Scientist: The target is an (S)-ureidoglycine aminohydrolase cupin domain-containing protein from Oceanospirillales.

Target sequence: MSSTKIIDFKKSTVSPAVSVVDAERRISGAPEQSLQNIYAAESQKLLSGTWSSEIGKWSVDYSHRHEFCYLVHGHIVLTDEDGEESTFKAGDAFVIPVGFKGSWEVIEPVTKYYVIYNTP

Starting nanobody, numbered sequentially along its chain: QVQLVETGGGLVQAGGSLRLSCVASGGTFSKLSMGWFRQAPGKERDFVAGINRSDGKPYYQDSVKGRFTISRDNAKNTVYLQMNSLKPEDTAVYYCKASRGDIPELILGPGVWGRGTLVTVSS

Predicted structure:
Amino acid sequence: MSSTKIIDFKKSTVSPAVSVVDAERRISGAPEQSLQNIYAAESQKLLSGTWSSEIGKWSVDYSHRHEFCYLVHGHIVLTDEDGEESTFKAGDAFVIPVGFKGSWEVIEPVTKYYVIYNTP
Amino acid sequence: QVQLVETGGGLVQAGGSLRLSCVASGGTFSKLSMGWFRQAPGKERDFVAGINRSDGKPYYQDSVKGRFTISRDNAKNTVYLQMNSLKPEDTAVYYCKASRGDIPELILGPGVWGRGTLVTVSS
């Protein structure tokens, strides 16, 4: 019986999924994004990995998940439905709680680490 | 409610080919991003390929690019995975997934899953 091992993101062999933000969600630009979902547990309920995006702005709807984010590089602005802006830069951490709707804007190309909890 | 049924799995020699099918029912198929994930023994499900709902653009993990092709037939409510040049490391249960969002939402969101079809590649 082997022991449970630490998952080191630097040693991950998970290939990035590269995509462009869907046209229906774009507000400005057509940012290319890269997603490396490195860890999954609890039948895909708990997810963790890395994500990056080019400059752009798009709409978001977090109706089914909580997301912890830590920015490794970059500069972003999140805007809620009331127009309130929250700005984050490299070294900042934040949580996007379930129910958040609004927009993500990337001011400088961004990389984040995330932990996602998918709600039922 | 969307329901997904995978078929086409089986045993194949290394270098061989298989075509997986996933039939969707109970929703508007043309508004769904569709994808394939696989779960090798002792591992979690990993993304293999997806096809975006709005532009139909396919996306592949690097290890299958050039060997696997995802396609869809909206008239038949079916997504396919053509798997060529199969290797023993492709052995897994293959799952179909559907999402109303784009590719990142297909990968990260809850979505709707099929029950899976086993692919075994012998050396």
């Amino acid at each position: 019986m082997s022991s449970t091992k630490i998952i080191d993101f630097k040693k991950s062999t998970v290939s990035p999924a590269v995509s462009v933000v869907d046209a229906e969600r774009r507000i400005s630009g057509a940012p290319e994004q890269s997603l490396q979902n490195i860890y999954a547990a609890e039948s895909q309920k708990l997810l963790s990995g890395t994500w990056s995006s080019e400059i752009g702005k798009w709409s978001v709807d977090y109706s089914h998940r909580h997301e912890f984010c830590y920015l490794v590089h970059g500069h972003i602005v999140l805007t809620d439905e009331d127009g309130e802006e929250s700005t984050f830069k490299a070294g900042d951490a934040f949580v996007i709680p379930v129910g958040f709707k609004g927009s993500w804007e990337v001011i400088e190309p961004v990389t984040k680490y995330y932990v996602i909890y998918n709600t039922p | 409610q969307v329901q997904l049924v995978e078929t086409g799995g089986g045993l194949v020699q290394a270098g061989g080919s298989l075509r997986l099918s996933c039939v969707a029912s109970g929703g508007t198929f043309s508004k769904l991003s569709m994808g394939w994930f696989r779960q090798a023994p002792g591992k979690e499900r990993d993304f293999v390929a997806g096809i975006n709902r709005s532009d139909g653009k396919p996306y592949y993990q690097d290890s299958v690019k050039g060997r696997f092709t995802i396609s869809r037939d909206n008239a038949k409510n079916t997504v396919y995975l053509q798997m060529n040049s199969l290797k023993p490391e492709d052995t897994a249960v293959y799952y179909c997934k559907a999402s109303r969002g784009d590719i990142p939402e297909l990968i990260l969101g809850p979505g709707v899953w099929g029950r899976g079809t086993l692919v075994t590649v012998s050396s």

Both the structures of the complexes and the binding outcomes are computed predictions, not measurements.

What happens when the binder takes S54V and Y59S in CDR2, together with G109L in CDR3?

Colleague: Predicted affinity falls, so the starting design remains the template. V54 cannot keep serine's hydrogen bond to target D22, and the short S59 hardly reaches target V18 and S19, where tyrosine rests. L109 settles against target R65, but binder E105 loses its salt bridge to that arginine. Any of these mutations could be responsible.

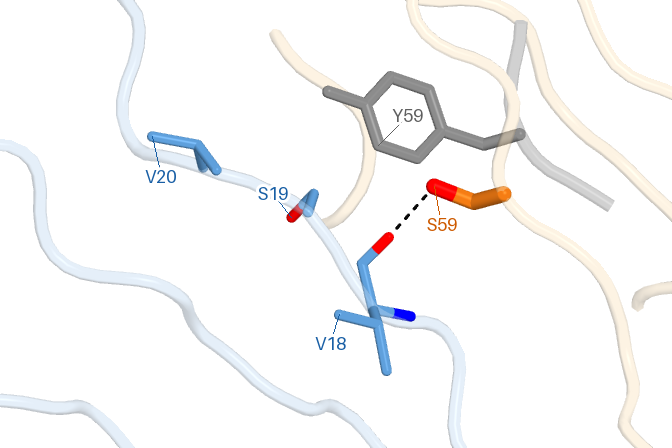
Y59S beside target V18, S19 and V20, with the old side chain gray, the new one orange and target residues blue. Throughout, dashed lines are the polar contacts of just the one model drawn; the discussion ignores those that don't recur across predictions.

Scientist: What about Y59I alone?

Colleague: Predicted affinity rises, and this variant becomes the template. The side chain's packing shifts from target V18 and S19 to A17. A compact, branched hydrocarbon plausibly suits that small nonpolar strand residue.

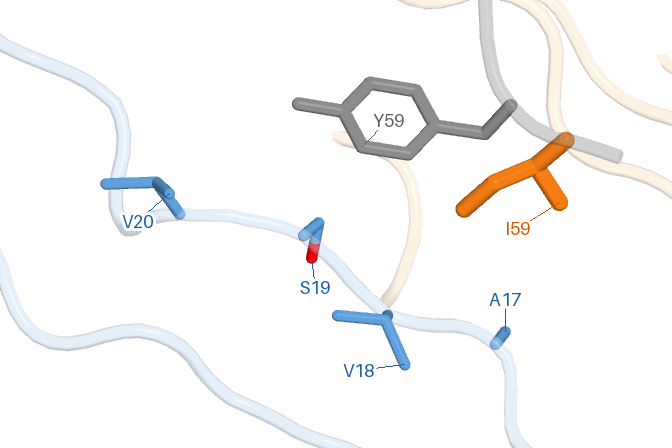
Y59I with target A17, V18, S19 and V20.

Scientist: Suppose I59L is combined with E105I and G109Y in CDR3.

Colleague: Together they lower predicted affinity. L59 lies against target P16 and A17, and Y109 gains a hydrogen bond to target R65. However, I105 gives up glutamate's salt bridge to R65 and its hydrogen bond to target H64. Losing the charge pair may matter, though this variant doesn't isolate it.

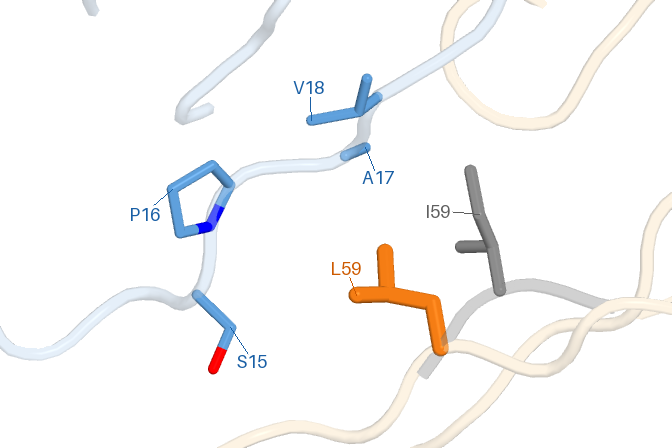
I59L with target S15, P16, A17 and V18.

Scientist: And I59L by itself?

Colleague: Predicted affinity falls here too. Leucine still meets target A17, while binder S54 and D62 lose hydrogen bonds to target D22 and S15, and framework contacts form elsewhere. Moving the side chain's branch point may alter how the binder sits.

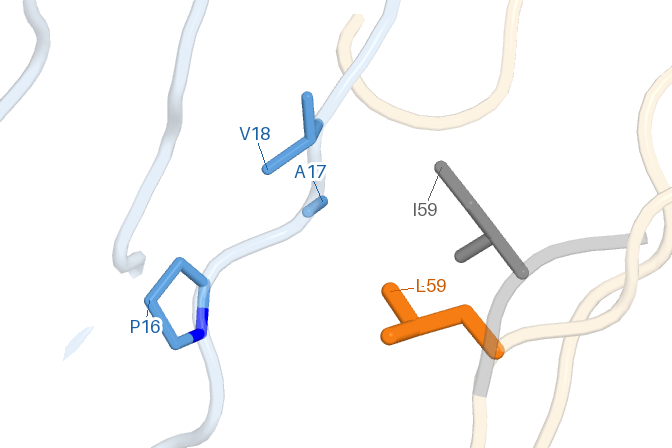
I59L with target P16, A17 and V18.

Scientist: How does I59K compare with the template?

Colleague: There is a large fall in predicted affinity, so I59 stays. Lysine trades contact with target A17 for packing and a backbone hydrogen bond at V18. The likely cost is drawing a charge partly out of water with no acidic partner to compensate.

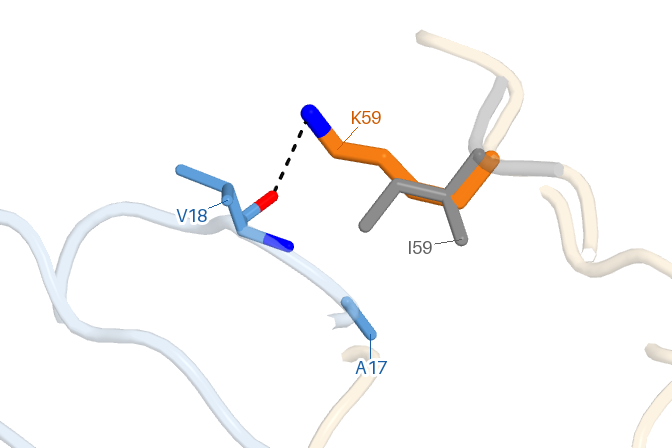
I59K with target A17 and V18.

Scientist: What does D102N do in CDR3?

Colleague: It lowers predicted affinity. Aspartate sits near the like charge of target D22 but also forms a salt bridge with target R25. Neutral asparagine has neither interaction, and the residue instead hydrogen-bonds to target V20 and D22. Binder S54 also loses its bond to D22. In this template, the losses may outweigh the relief from repulsion.

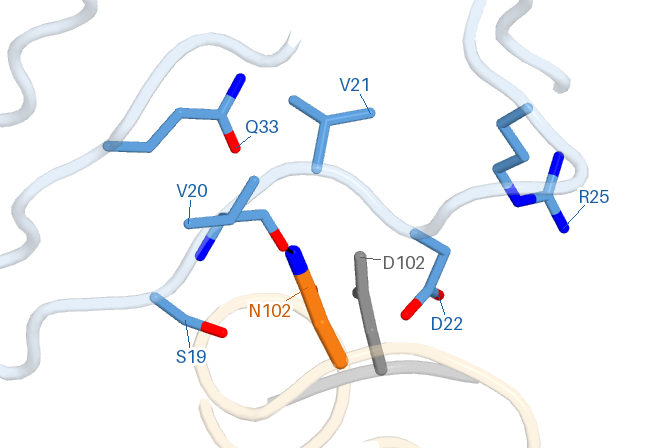
D102N with target V20, D22, R25 and nearby residues.

Scientist: And P104F, in the same loop?

Colleague: Predicted affinity rises, and F104 joins the template. Proline only grazes target S19, Q33 and L35, whereas phenylalanine lies against them and reaches A17, S34 and W51. Covering this strand surface may help, as may freeing the backbone from proline's constraint.

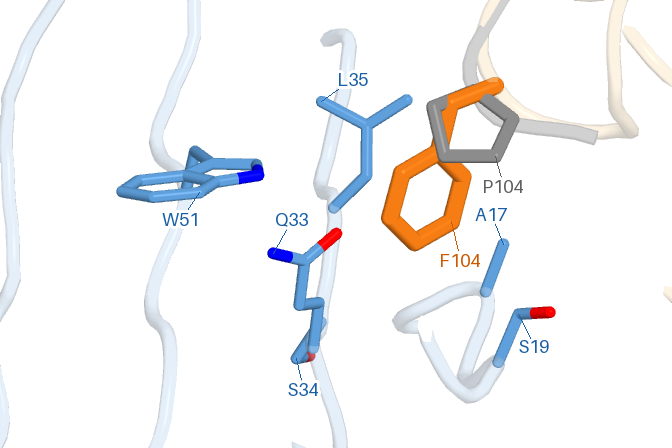
P104F with target A17, S19, Q33, S34, L35 and W51.

Scientist: In CDR2, what comes of N52Q?

Colleague: A fall in predicted affinity. Binder N52 hydrogen-bonds to target S19 in this template, and the longer glutamine merely brushes it. The bond from binder S54 to target D22 also goes, as does the contact of binder F104 with target W51. The extra length seems to misplace the amide.

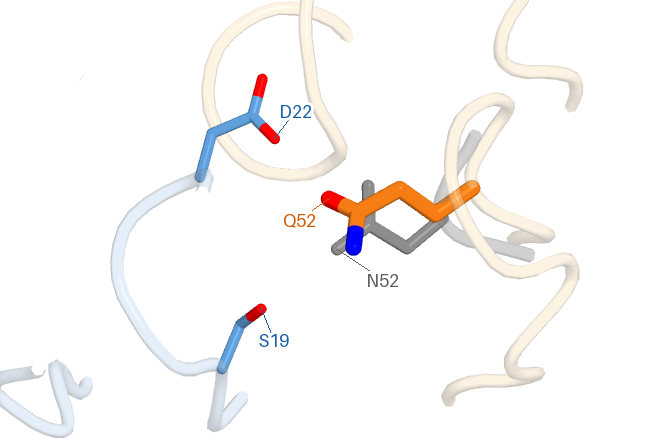
N52Q with target S19 and D22.

Scientist: How about D102E, F104L and E105Q together in CDR3?

Colleague: Predicted affinity falls. E102 keeps the salt bridge to target R25 and adds contacts at V21 and D22, but remains near D22's negative charge. L104 misses target S34 and W51, and Q105 holds target R65 by a hydrogen bond in place of a salt bridge. Their separate effects can't be untangled.

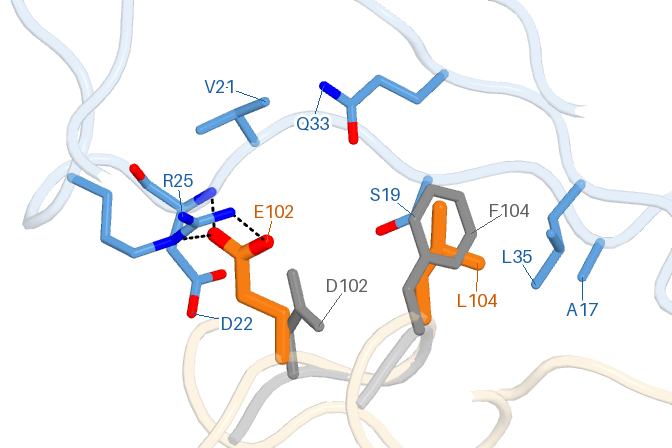
F104L and D102E with target A17, S19, V21, D22, R25, Q33 and L35.

Scientist: What if I59Y restores the tyrosine, alongside R100K and D102N in CDR3?

Colleague: Predicted affinity rises, and all three mutations enter the template. Y59 keeps isoleucine's contact with target A17, adds packing against V18 and hydrogen-bonds to its backbone. Neither arginine nor lysine at binder position 100 steadily touches the target. N102 sheds both the repulsion from target D22 and the salt bridge to R25. Earlier single mutations favor isoleucine at 59 and aspartate at 102, so context appears to matter, and no one mutation can take the credit.

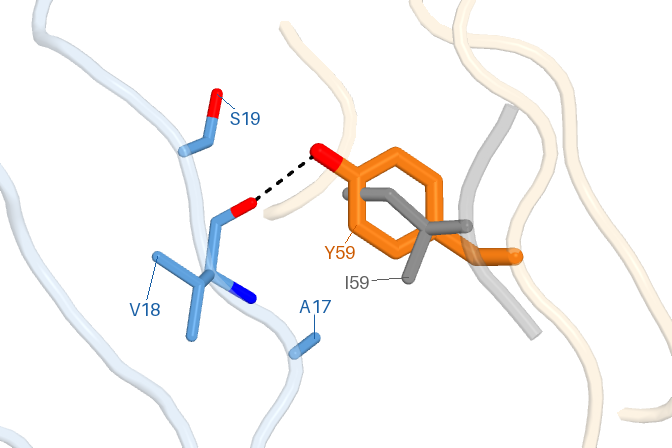
I59Y with target A17, V18 and S19.

Scientist: On that template, what does F104N do?

Colleague: Predicted affinity is about the same, and F104 stays. Of the broad target patch under the ring, asparagine retains only L35, so the contacts don't explain the result. Perhaps the earlier gain owes more to removing proline than to adding an aromatic ring.

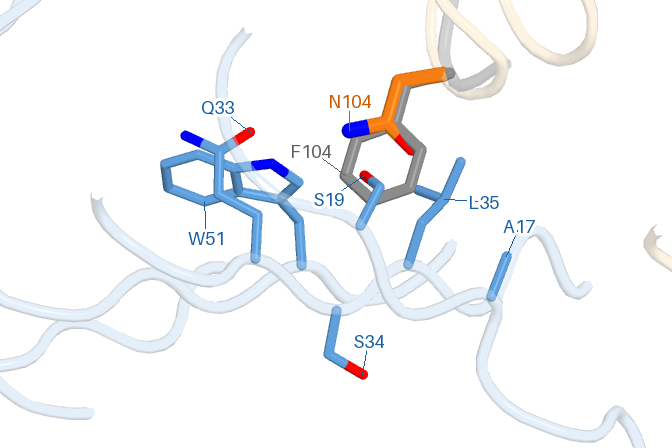
F104N with target A17, S19, Q33, S34, L35 and W51.

Scientist: And R53H in CDR2?

Colleague: Predicted affinity holds steady, leaving the template unchanged. Arginine's salt bridges to target D22 and E24 give way to a histidine hydrogen bond to D22. Such bridges may add little when water competes for the charges.

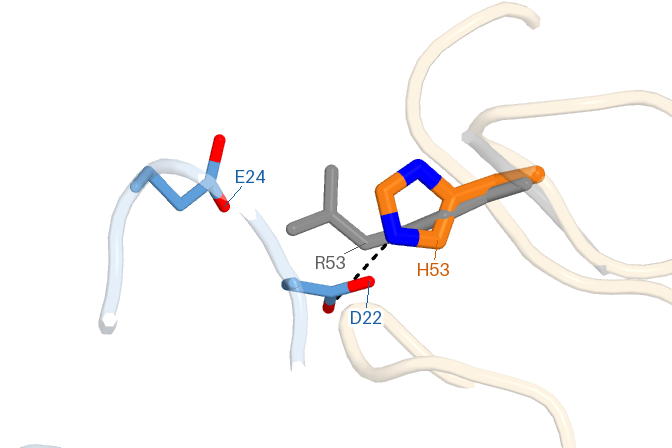
R53H with target D22 and E24.

Scientist: What follows from L108V in CDR3?

Colleague: Little change in predicted affinity, so L108 is kept. Valine no longer reaches target Y114, but preserves the packing with L35, N37, L47 and I116 and the backbone hydrogen bond to N118. This largely hydrophobic site apparently accepts a smaller aliphatic group.

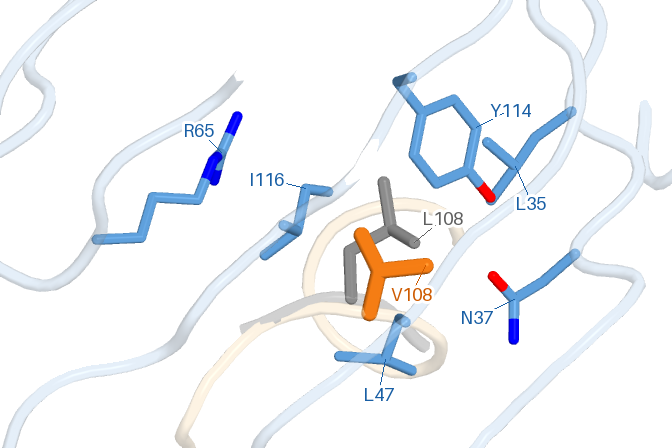
L108V with target L35, N37, L47, R65, Y114 and I116.

Scientist: Back in CDR2, how does R53P fare?

Colleague: It leaves predicted affinity roughly level and isn't carried forward. Proline loses arginine's salt bridges and makes no lasting target contact. Binder K31 pairs with target E24 instead, which may compensate, though R53 again looks dispensable.

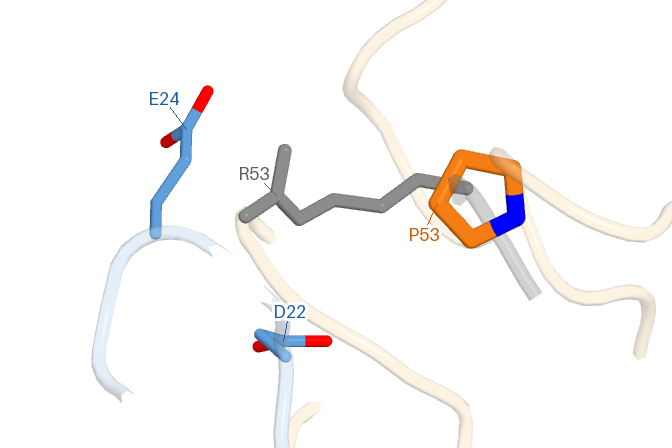
R53P with target D22 and E24.

Scientist: What about L108F?

Colleague: Predicted affinity falls sharply. Phenylalanine keeps contact with target L35 and I116 and the backbone bond to N118, but leaves N37, L47 and Y114 and leans against R65. Since valine is tolerated, the rigid ring is probably too bulky to sit where leucine does.

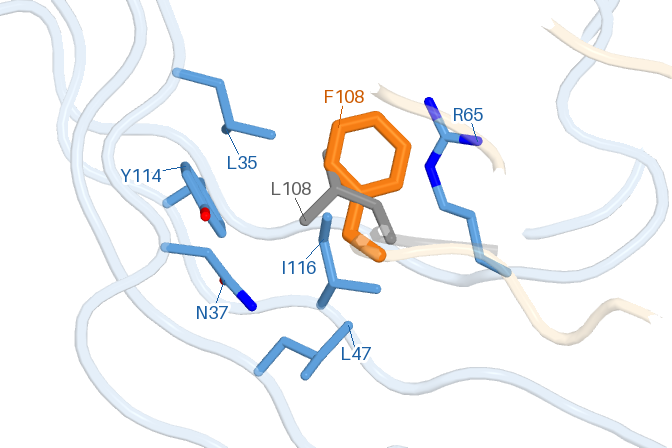
L108F with target L35, N37, L47, R65, Y114 and I116.

Scientist: And S54G in CDR2?

Colleague: Predicted affinity hardly moves, and the template keeps serine. Glycine forfeits the hydrogen bond to target D22, suggesting that this bond contributes little here.

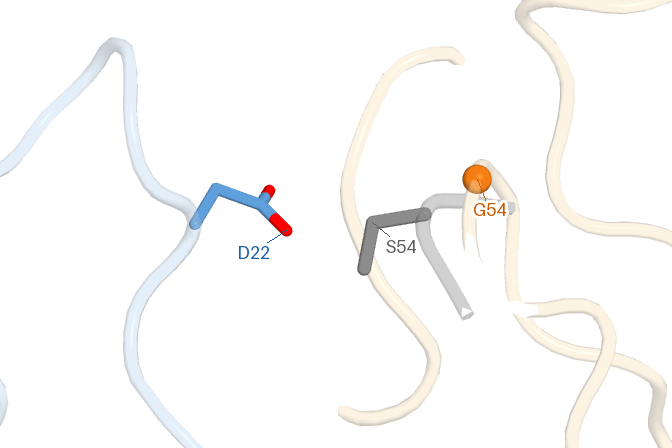
S54G with target D22.

Scientist: What does S54K do there?

Colleague: Again, predicted affinity is essentially unchanged, so S54 stays. Lysine exchanges the hydrogen bond to target D22 for a salt bridge with E24, on a target helix. The charges match, but with no evident net benefit.

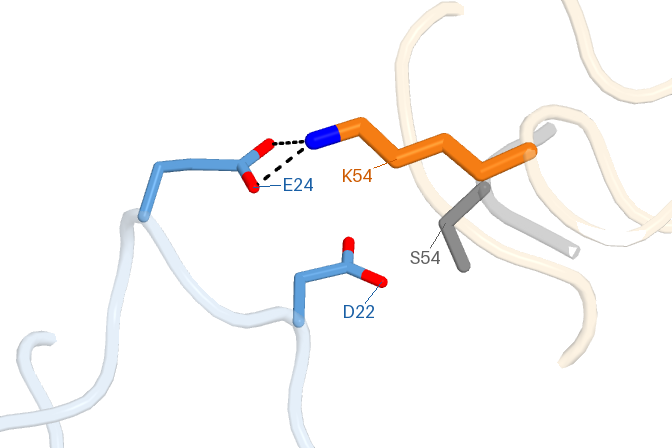
S54K with target D22 and E24.

Scientist: Which design is best overall?

Colleague: The template carrying R100K, D102N and P104F, with position 59 back at its original tyrosine. Its predicted affinity is far above the starting design's, and its interface is modeled with confidence.

Final sequence: QVQLVETGGGLVQAGGSLRLSCVASGGTFSKLSMGWFRQAPGKERDFVAGINRSDGKPYYQDSVKGRFTISRDNAKNTVYLQMNSLKPEDTAVYYCKASKGNIFELILGPGVWGRGTLVTVSS

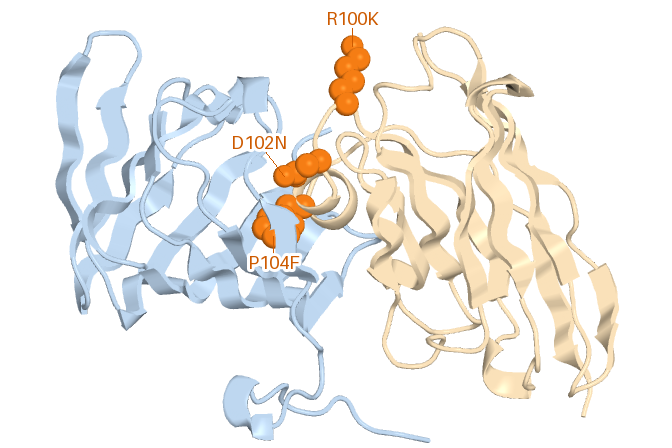
The whole final complex, with the target pale blue, the binder pale orange and side chains that differ from the start as orange spheres.

Scientist: So what does this target want from a binder?

Colleague: The predictions favor a CDR3 that fits against the target's strands. Binder I107 and L108 cover the area around target L35, and position 108 does best with an aliphatic side chain such as leucine or valine. At binder position 104, phenylalanine is preferred to proline, though asparagine serves about as well. Keeping binder E105 opposite target R65 looks sensible, but it is only mutated in combinations.

In CDR2, they favor isoleucine or tyrosine at 59, near target A17 and V18. That choice seems to depend on the rest of the binder, as does aspartate versus asparagine at 102. Binder positions 53 and 54, facing acidic target D22 and E24, tolerate varied single mutations. The predictions argue against glutamine at 52 and leucine at 59, and most strongly against lysine at 59 and phenylalanine at 108.